Client: A phenylalanine lies amid a long strip of leucines, isoleucines and valines on my target, tropomyosin from Apilactobacillus.

The target sequence is: MSRILKFSGISLAALGSYLVLKKESPEHFFNRSRRNVNNLIENIADINDKKQNLTDSINKLKKELMKSQMVINSVNKDVEMFNFKINPRIKRIDEKLNELNQKFSH

The starting minibinder, 74 residues long, is: MRRERRENIEAIVRILKELLDSLDGIEGGLNRVAAQVANPDSDAARKTAEVQEDNAGAIALTQDFLAKMERRLA

Folding the sequences together gives this model.
Amino acid sequence: MSRILKFSGISLAALGSYLVLKKESPEHFFNRSRRNVNNLIENIADINDKKQNLTDSINKLKKELMKSQMVINSVNKDVEMFNFKINPRIKRIDEKLNELNQKFSH
Amino acid sequence: MRRERRENIEAIVRILKELLDSLDGIEGGLNRVAAQVANPDSDAARKTAEVQEDNAGAIALTQDFLAKMERRLA
């Protein structure tokens, strides 16, 4: 209880000073902050949908590699090199989007 | 079989265009998220910039590979 009150007291003083400088009511600040968080959550969800499409396309590329085993070796090597280069980036994108989603959904 | 090779490369080109479209969408979404982060020194701003860098790299790799595959069809 007292730890929470001390932390809340510091935050209220900082918020109060900010609102005076911006000439903004606490109600307006709260509503604007809610809209901003909601917009961030919606934008992250849209990115996650597009990330799913990206994952599906990579899987299609892997399937096409299996078909191209009947084709020249150089095309297979090019696909394998592309997958080797892009997969670390896709993994990092996925990890960071999960971190951003957790940060704003809690 | 030249026909089978061409068909495989054409499929790869279509898939790469889908990949690029998805990456362009992610880039647009990330630009919106970056604009919405109020504090540029925050952890969220830093993580957003890191994702933007990885996504830009993925776009460049996809564009380069798409160009290579299109040259094979020429």

How do they fit together?

Consultant: Two binder helices run along that strip, and both reach the phenylalanine, target Phe82. Charged side chains pair up along the edges. Every structure and outcome here is a computational prediction, with no experimental check behind it.

Client: What does N8A do in the binder's first helix?

Consultant: It scores level with the start, which remains the incumbent, the best design so far. Asn8 only grazes the target around Glu64 and Ser68, as does alanine, so there seems little to lose in this setting.

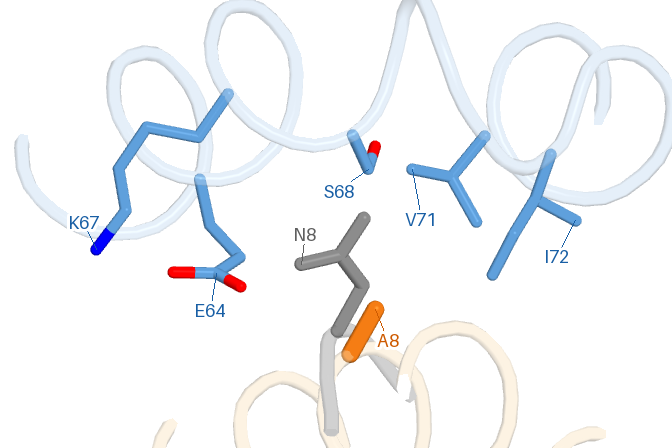
N8A near target Glu64, Ser68 and Ile72, with the old side chain gray, the new one orange and target residues blue. These views use one predicted model apiece and draw its polar contacts as dashes; a bond that most other predictions lack is treated as absent in the text.

Client: And E4D, a turn earlier?

Consultant: It is predicted to be tolerated, without gain, and is not kept. Glu4 brushes target Val71, while the shorter aspartate retains the charge but makes no lasting contact.

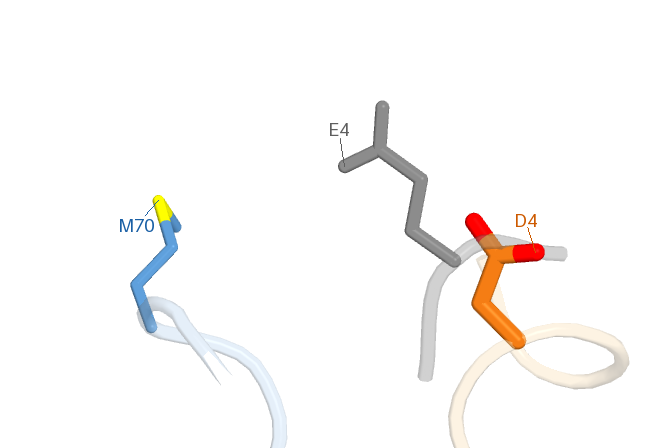
E4D beside target Met70.

Client: What about L30M in the first helix with R72S in the second?

Consultant: The pair scores about the same, so the incumbent stays. Methionine rests on target Ile47 as leucine does. Serine gives up Arg72's hydrogen bond to target Ser74, packing on Val75 and salt bridge with Asp78. Those contacts may be dispensable, unless the edits offset each other.

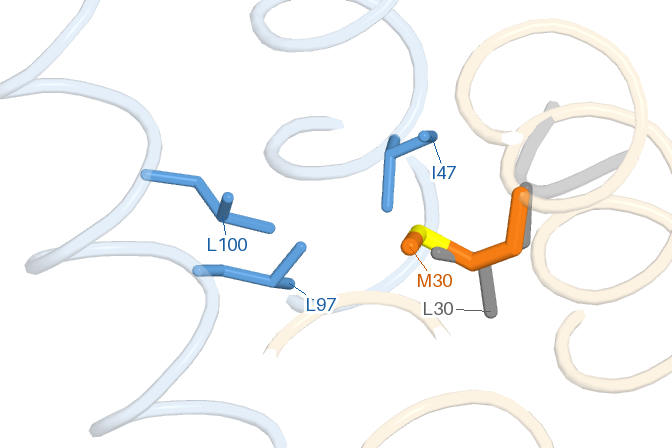
L30M with target Ile47, Leu97 and Leu100.

Client: How does N8R fare?

Consultant: By the model, it is about as likely to bind as the incumbent, and is set aside. Arginine reaches target Glu64, Ser68 and Ile72, forming a salt bridge with Glu64. An exposed charge pair may barely repay the cost of shedding water and immobilizing a long side chain.

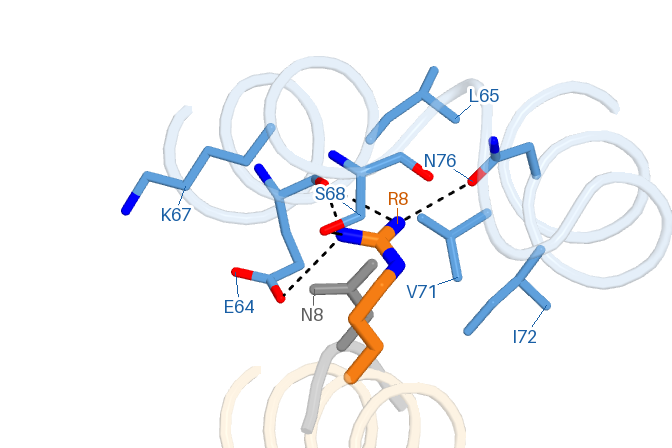
N8R with target residues including Glu64, Ser68 and Ile72.

Client: What happens with G29L, further along the first helix?

Consultant: It scores below the incumbent and is dropped. Gly29 has only a glancing contact with target Ile47. The leucine variant cannot be placed reliably on the target, so crowding at this position is only a plausible guess.

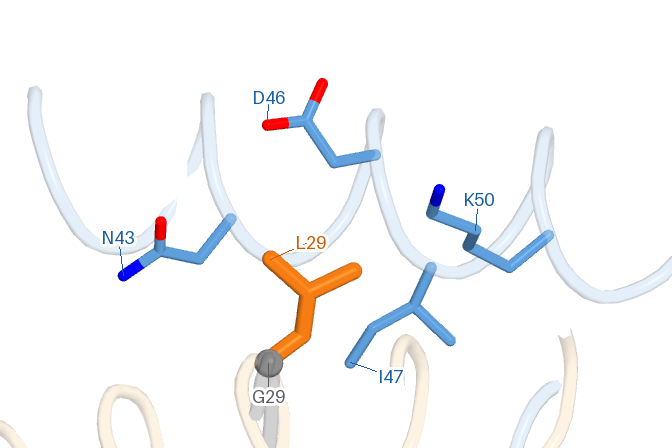
G29L with target Asn43, Asp46, Ile47 and Lys50.

Client: And L23K with N55Q, one on each helix?

Consultant: This variant underperforms in silico, and neither edit is kept. In the incumbent, Leu23 lies against target Leu54 and Asn55 against target Ile93; the variant's placement is uncertain. Putting a charge against leucine is the likelier problem, but glutamine's effect cannot be separated out.

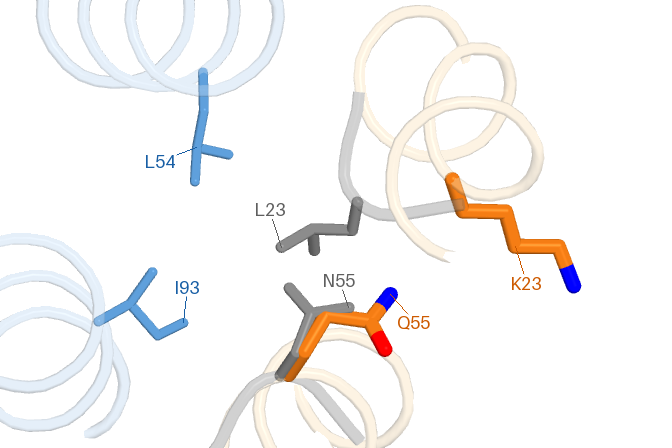
L23K and N55Q laid onto the earlier design's pose, with target Leu54 and Ile93.

Client: What does F65K do in the second helix?

Consultant: It is predicted to be damaging, so the start remains the incumbent. Phe65 covers target Asp78, Val79 and Phe82. Lysine could in principle pair with the aspartate, but no dependable arrangement emerges. The valine and phenylalanine probably need a nonpolar partner.

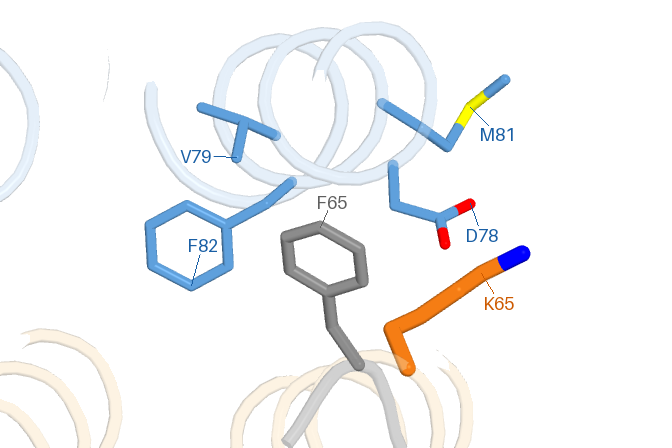
F65K with target Asp78, Val79, Met81 and Phe82.

Client: How about R5Q together with V51M?

Consultant: That variant scores far above the start and becomes the incumbent. In the first helix, Arg5 touches target Val71 and Ile72, while glutamine keeps Ile72. In the second, methionine retains valine's contacts with target Ile93 and Lys96 and extends to Leu97. Elsewhere, binder Lys47 gains target Lys96 and binder Leu61 gains target Phe82, while binder Ala44 loses target Lys103. Removing a charge or lengthening a nonpolar side chain could each help, and neither edit can take sole credit.

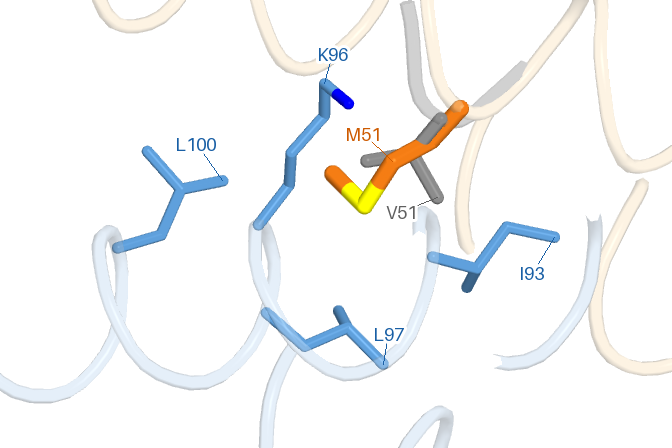
V51M with target Ile93, Lys96, Leu97 and Leu100.

Client: What about R2T, in the loop at the binder's beginning?

Consultant: It outperforms the incumbent in silico and is carried forward with R5Q and V51M. Neither arginine nor threonine holds a stable contact with the target, so the contacts do not explain the gain.

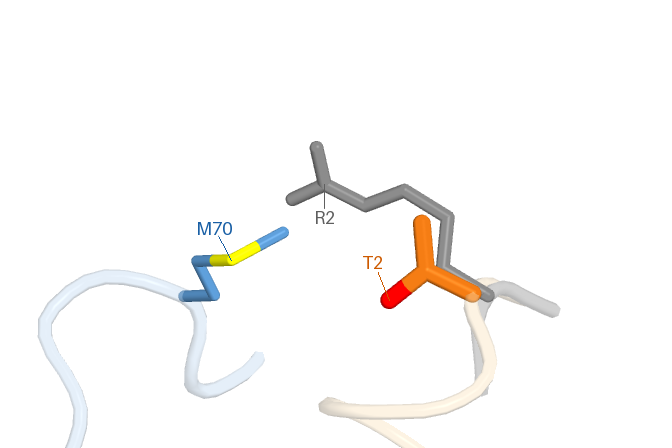
R2T near target Met70.

Client: And Q5F combined with E50I?

Consultant: By the model, this variant is far less likely to bind, and it is discarded. In the incumbent, Gln5 hydrogen-bonds to the backbone of target Met70 and leans on Ile72. Phenylalanine touches Ile72 and Val75 but cannot make that bond. In the second helix, isoleucine stays against target Lys96 but loses Glu50's salt bridge to it. Both edits trade a polar interaction for nonpolar surface, and either could be responsible.

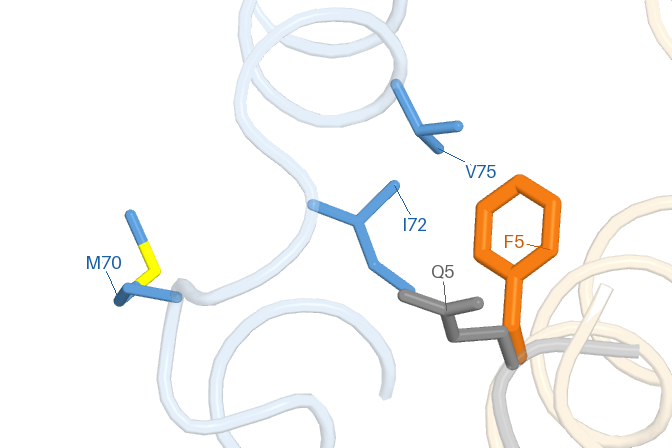
Q5F with target Met70, Ile72 and Val75.

Client: What comes of G29V with D54Y?

Consultant: The pair scores far below the incumbent, which stands. Valine presses on target Lys50, whereas glycine skims Ile47. In the second helix, Asp54 forms salt bridges with target Arg89 and Arg92 and touches Ile93. Tyrosine makes a backbone hydrogen bond with Arg89 and both hydrogen-bonds to and rests on Arg92, but offers no countercharge.

The first helix also shifts its contacts. Binder Gln5 and Asn8 gain hydrogen bonds to the target's Val71 backbone and Ser68, while binder Ile9, Ile12 and Ile15 lose target Val75, Leu61 and Ser57, respectively. Lost charge pairing may contribute, as may bulk at position 29, which would fit G29L.

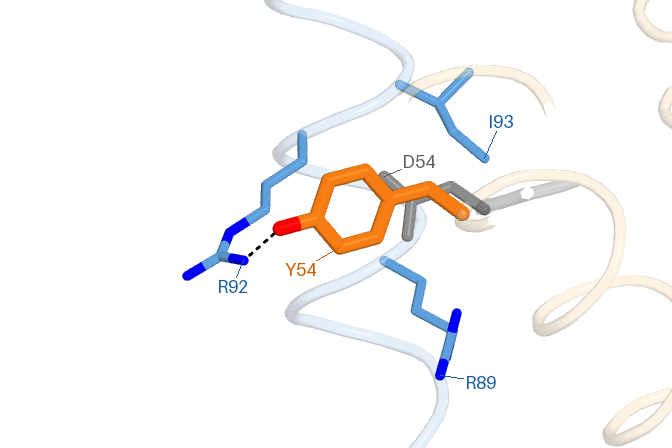
D54Y with target Arg89, Arg92 and Ile93.

Client: What does I26D do in the first helix?

Consultant: It is predicted to be severely damaging and is not kept. Ile26 nestles against target Ile47, Lys50 and Lys51, whereas aspartate scarcely reaches Ile47, Lys50 and Leu54. Binder Leu19 also loses target Ile58, binder Glu18 loses its hydrogen bond to target Ser57, and binder Asn8 switches from target Glu64 to Ser68. The lysines might seem to invite an acid, but here they probably offer their hydrocarbon stems as a packing surface.

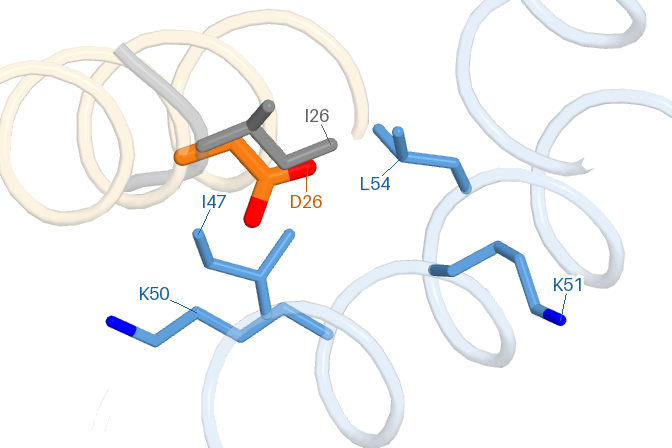
I26D with target Ile47, Lys50, Lys51 and Leu54.

Client: And M51A?

Consultant: It scores on a par with the incumbent, so methionine stays. Alanine loses target Leu97 and only skims Ile93 and Lys96, which suggests that methionine's packing is not essential. That hints at a larger role for R5Q in the earlier gain, though no variant tests that edit alone.

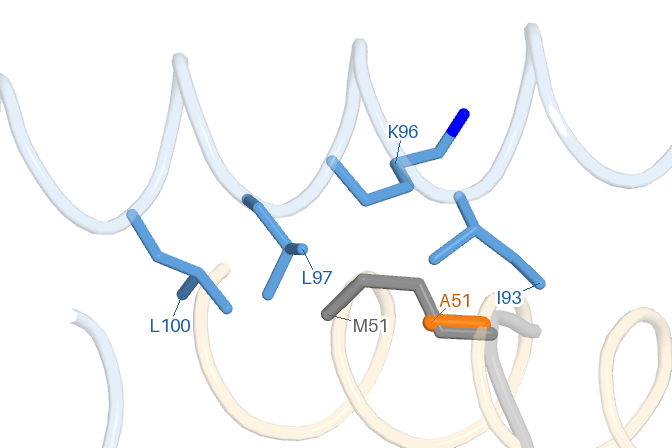
M51A with target Ile93, Lys96, Leu97 and Leu100.

Client: How does Q5E with N8A turn out?

Consultant: It underperforms by a wide margin in silico, and both edits are dropped. Glutamate lies against target Val71 and Ile72 but lacks glutamine's amide donor, and the bond to the Met70 backbone disappears. Alanine merely brushes target Glu64 and Ser68, losing the hydrogen bond that Asn8 now makes to Glu64. N8A is tolerated in the starting design, which points toward Q5E, but Asn8 lacks that bond there, so the blame remains uncertain.

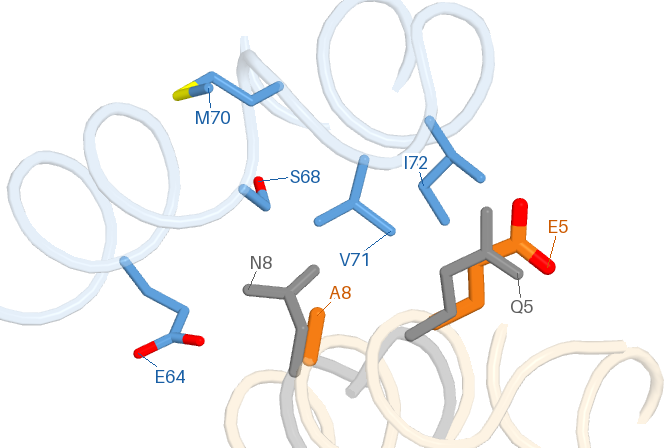
Q5E and N8A with target Glu64, Ser68, Met70, Val71 and Ile72.

Client: What about F65L?

Consultant: It is predicted to be advantageous and joins the incumbent. Leucine covers the same target residues as phenylalanine: Asp78, Val79 and Phe82. Nearby, binder Arg72 gains packing against target Ser74, and binder Lys68 loses its packing against target Asp78. Taken with F65K, this suggests a patch that needs a nonpolar partner and accommodates leucine more comfortably than a ring, though the contacts alone do not show why.

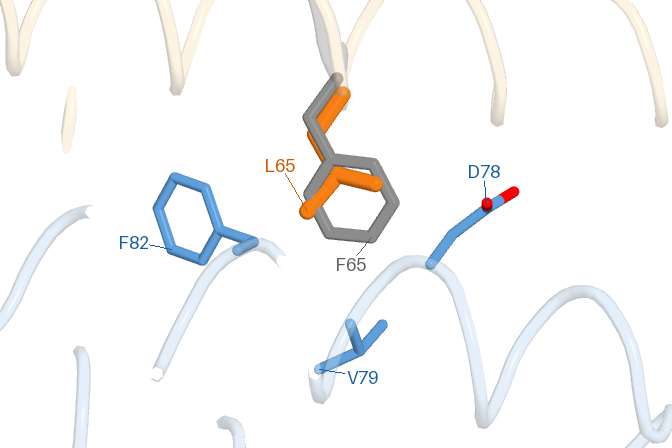
F65L with target Asp78, Val79 and Phe82.

Client: And R32M, late in the first helix?

Consultant: The edit is predicted to be tolerated, with no clear benefit, so arginine stays. Methionine still lies against target Asn43 but gives up the hydrogen bond to it and the salt bridge with target Asp46. Those polar contacts appear to add little overall.

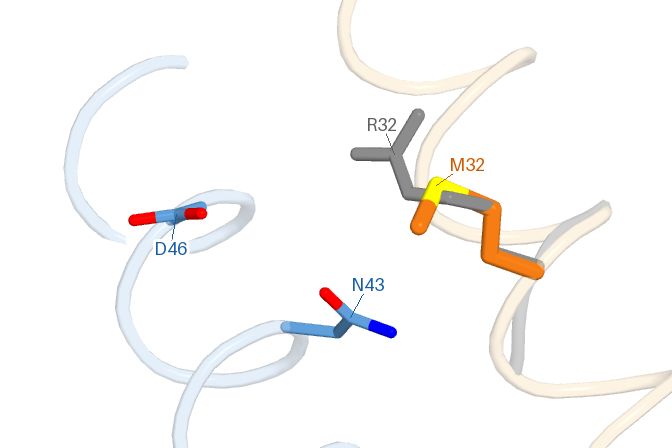
R32M with target Asn43 and Asp46.

Client: Which design comes out best overall?

Consultant: The variant carrying R2T, R5Q, V51M and F65L scores far above the start, and its interface is predicted with confidence.

Its sequence is: MTREQRENIEAIVRILKELLDSLDGIEGGLNRVAAQVANPDSDAARKTAEMQEDNAGAIALTQDLLAKMERRLA

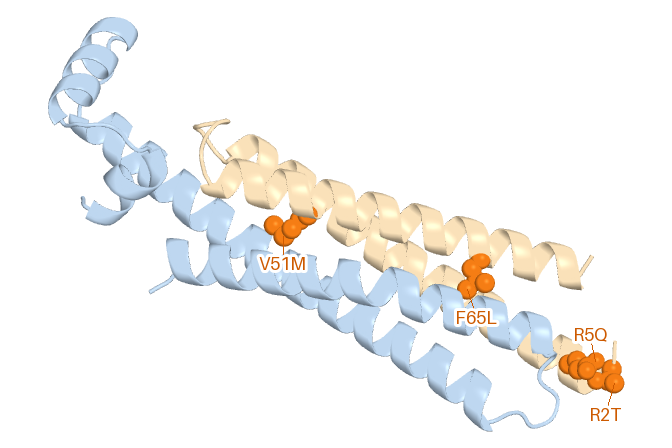
The whole final complex, with the target pale blue, the binder pale orange and the side chains that differ from the start as orange spheres.

Client: So what does this target want from a binder?

Consultant: The predictions favor a continuous nonpolar face. The clearest cases are binder Ile26, against target Ile47 and the neighboring lysines, and binder Leu65, against target Val79 and Phe82. Binder Leu23 probably matters too. Binder Ile12, Ile15, Leu16, Leu19 and Leu61 extend that face in the model, though no variant probes them.

They also favor keeping certain polar partners: binder Gln5 for the target's Met70 backbone, binder Asp54 for target Arg89 and Arg92, and perhaps binder Glu50 and Asn8 for target Lys96 and Glu64. That evidence comes from paired edits, so it is less firm. Binder positions 4, 32 and 51 look permissive, as do 30 and 72 when edited together.

The predictions argue against putting charge into the nonpolar face, enlarging binder Gly29, or replacing those polar partners with nonpolar bulk. An added salt bridge or extra packing does not by itself make a design more likely to bind in the model.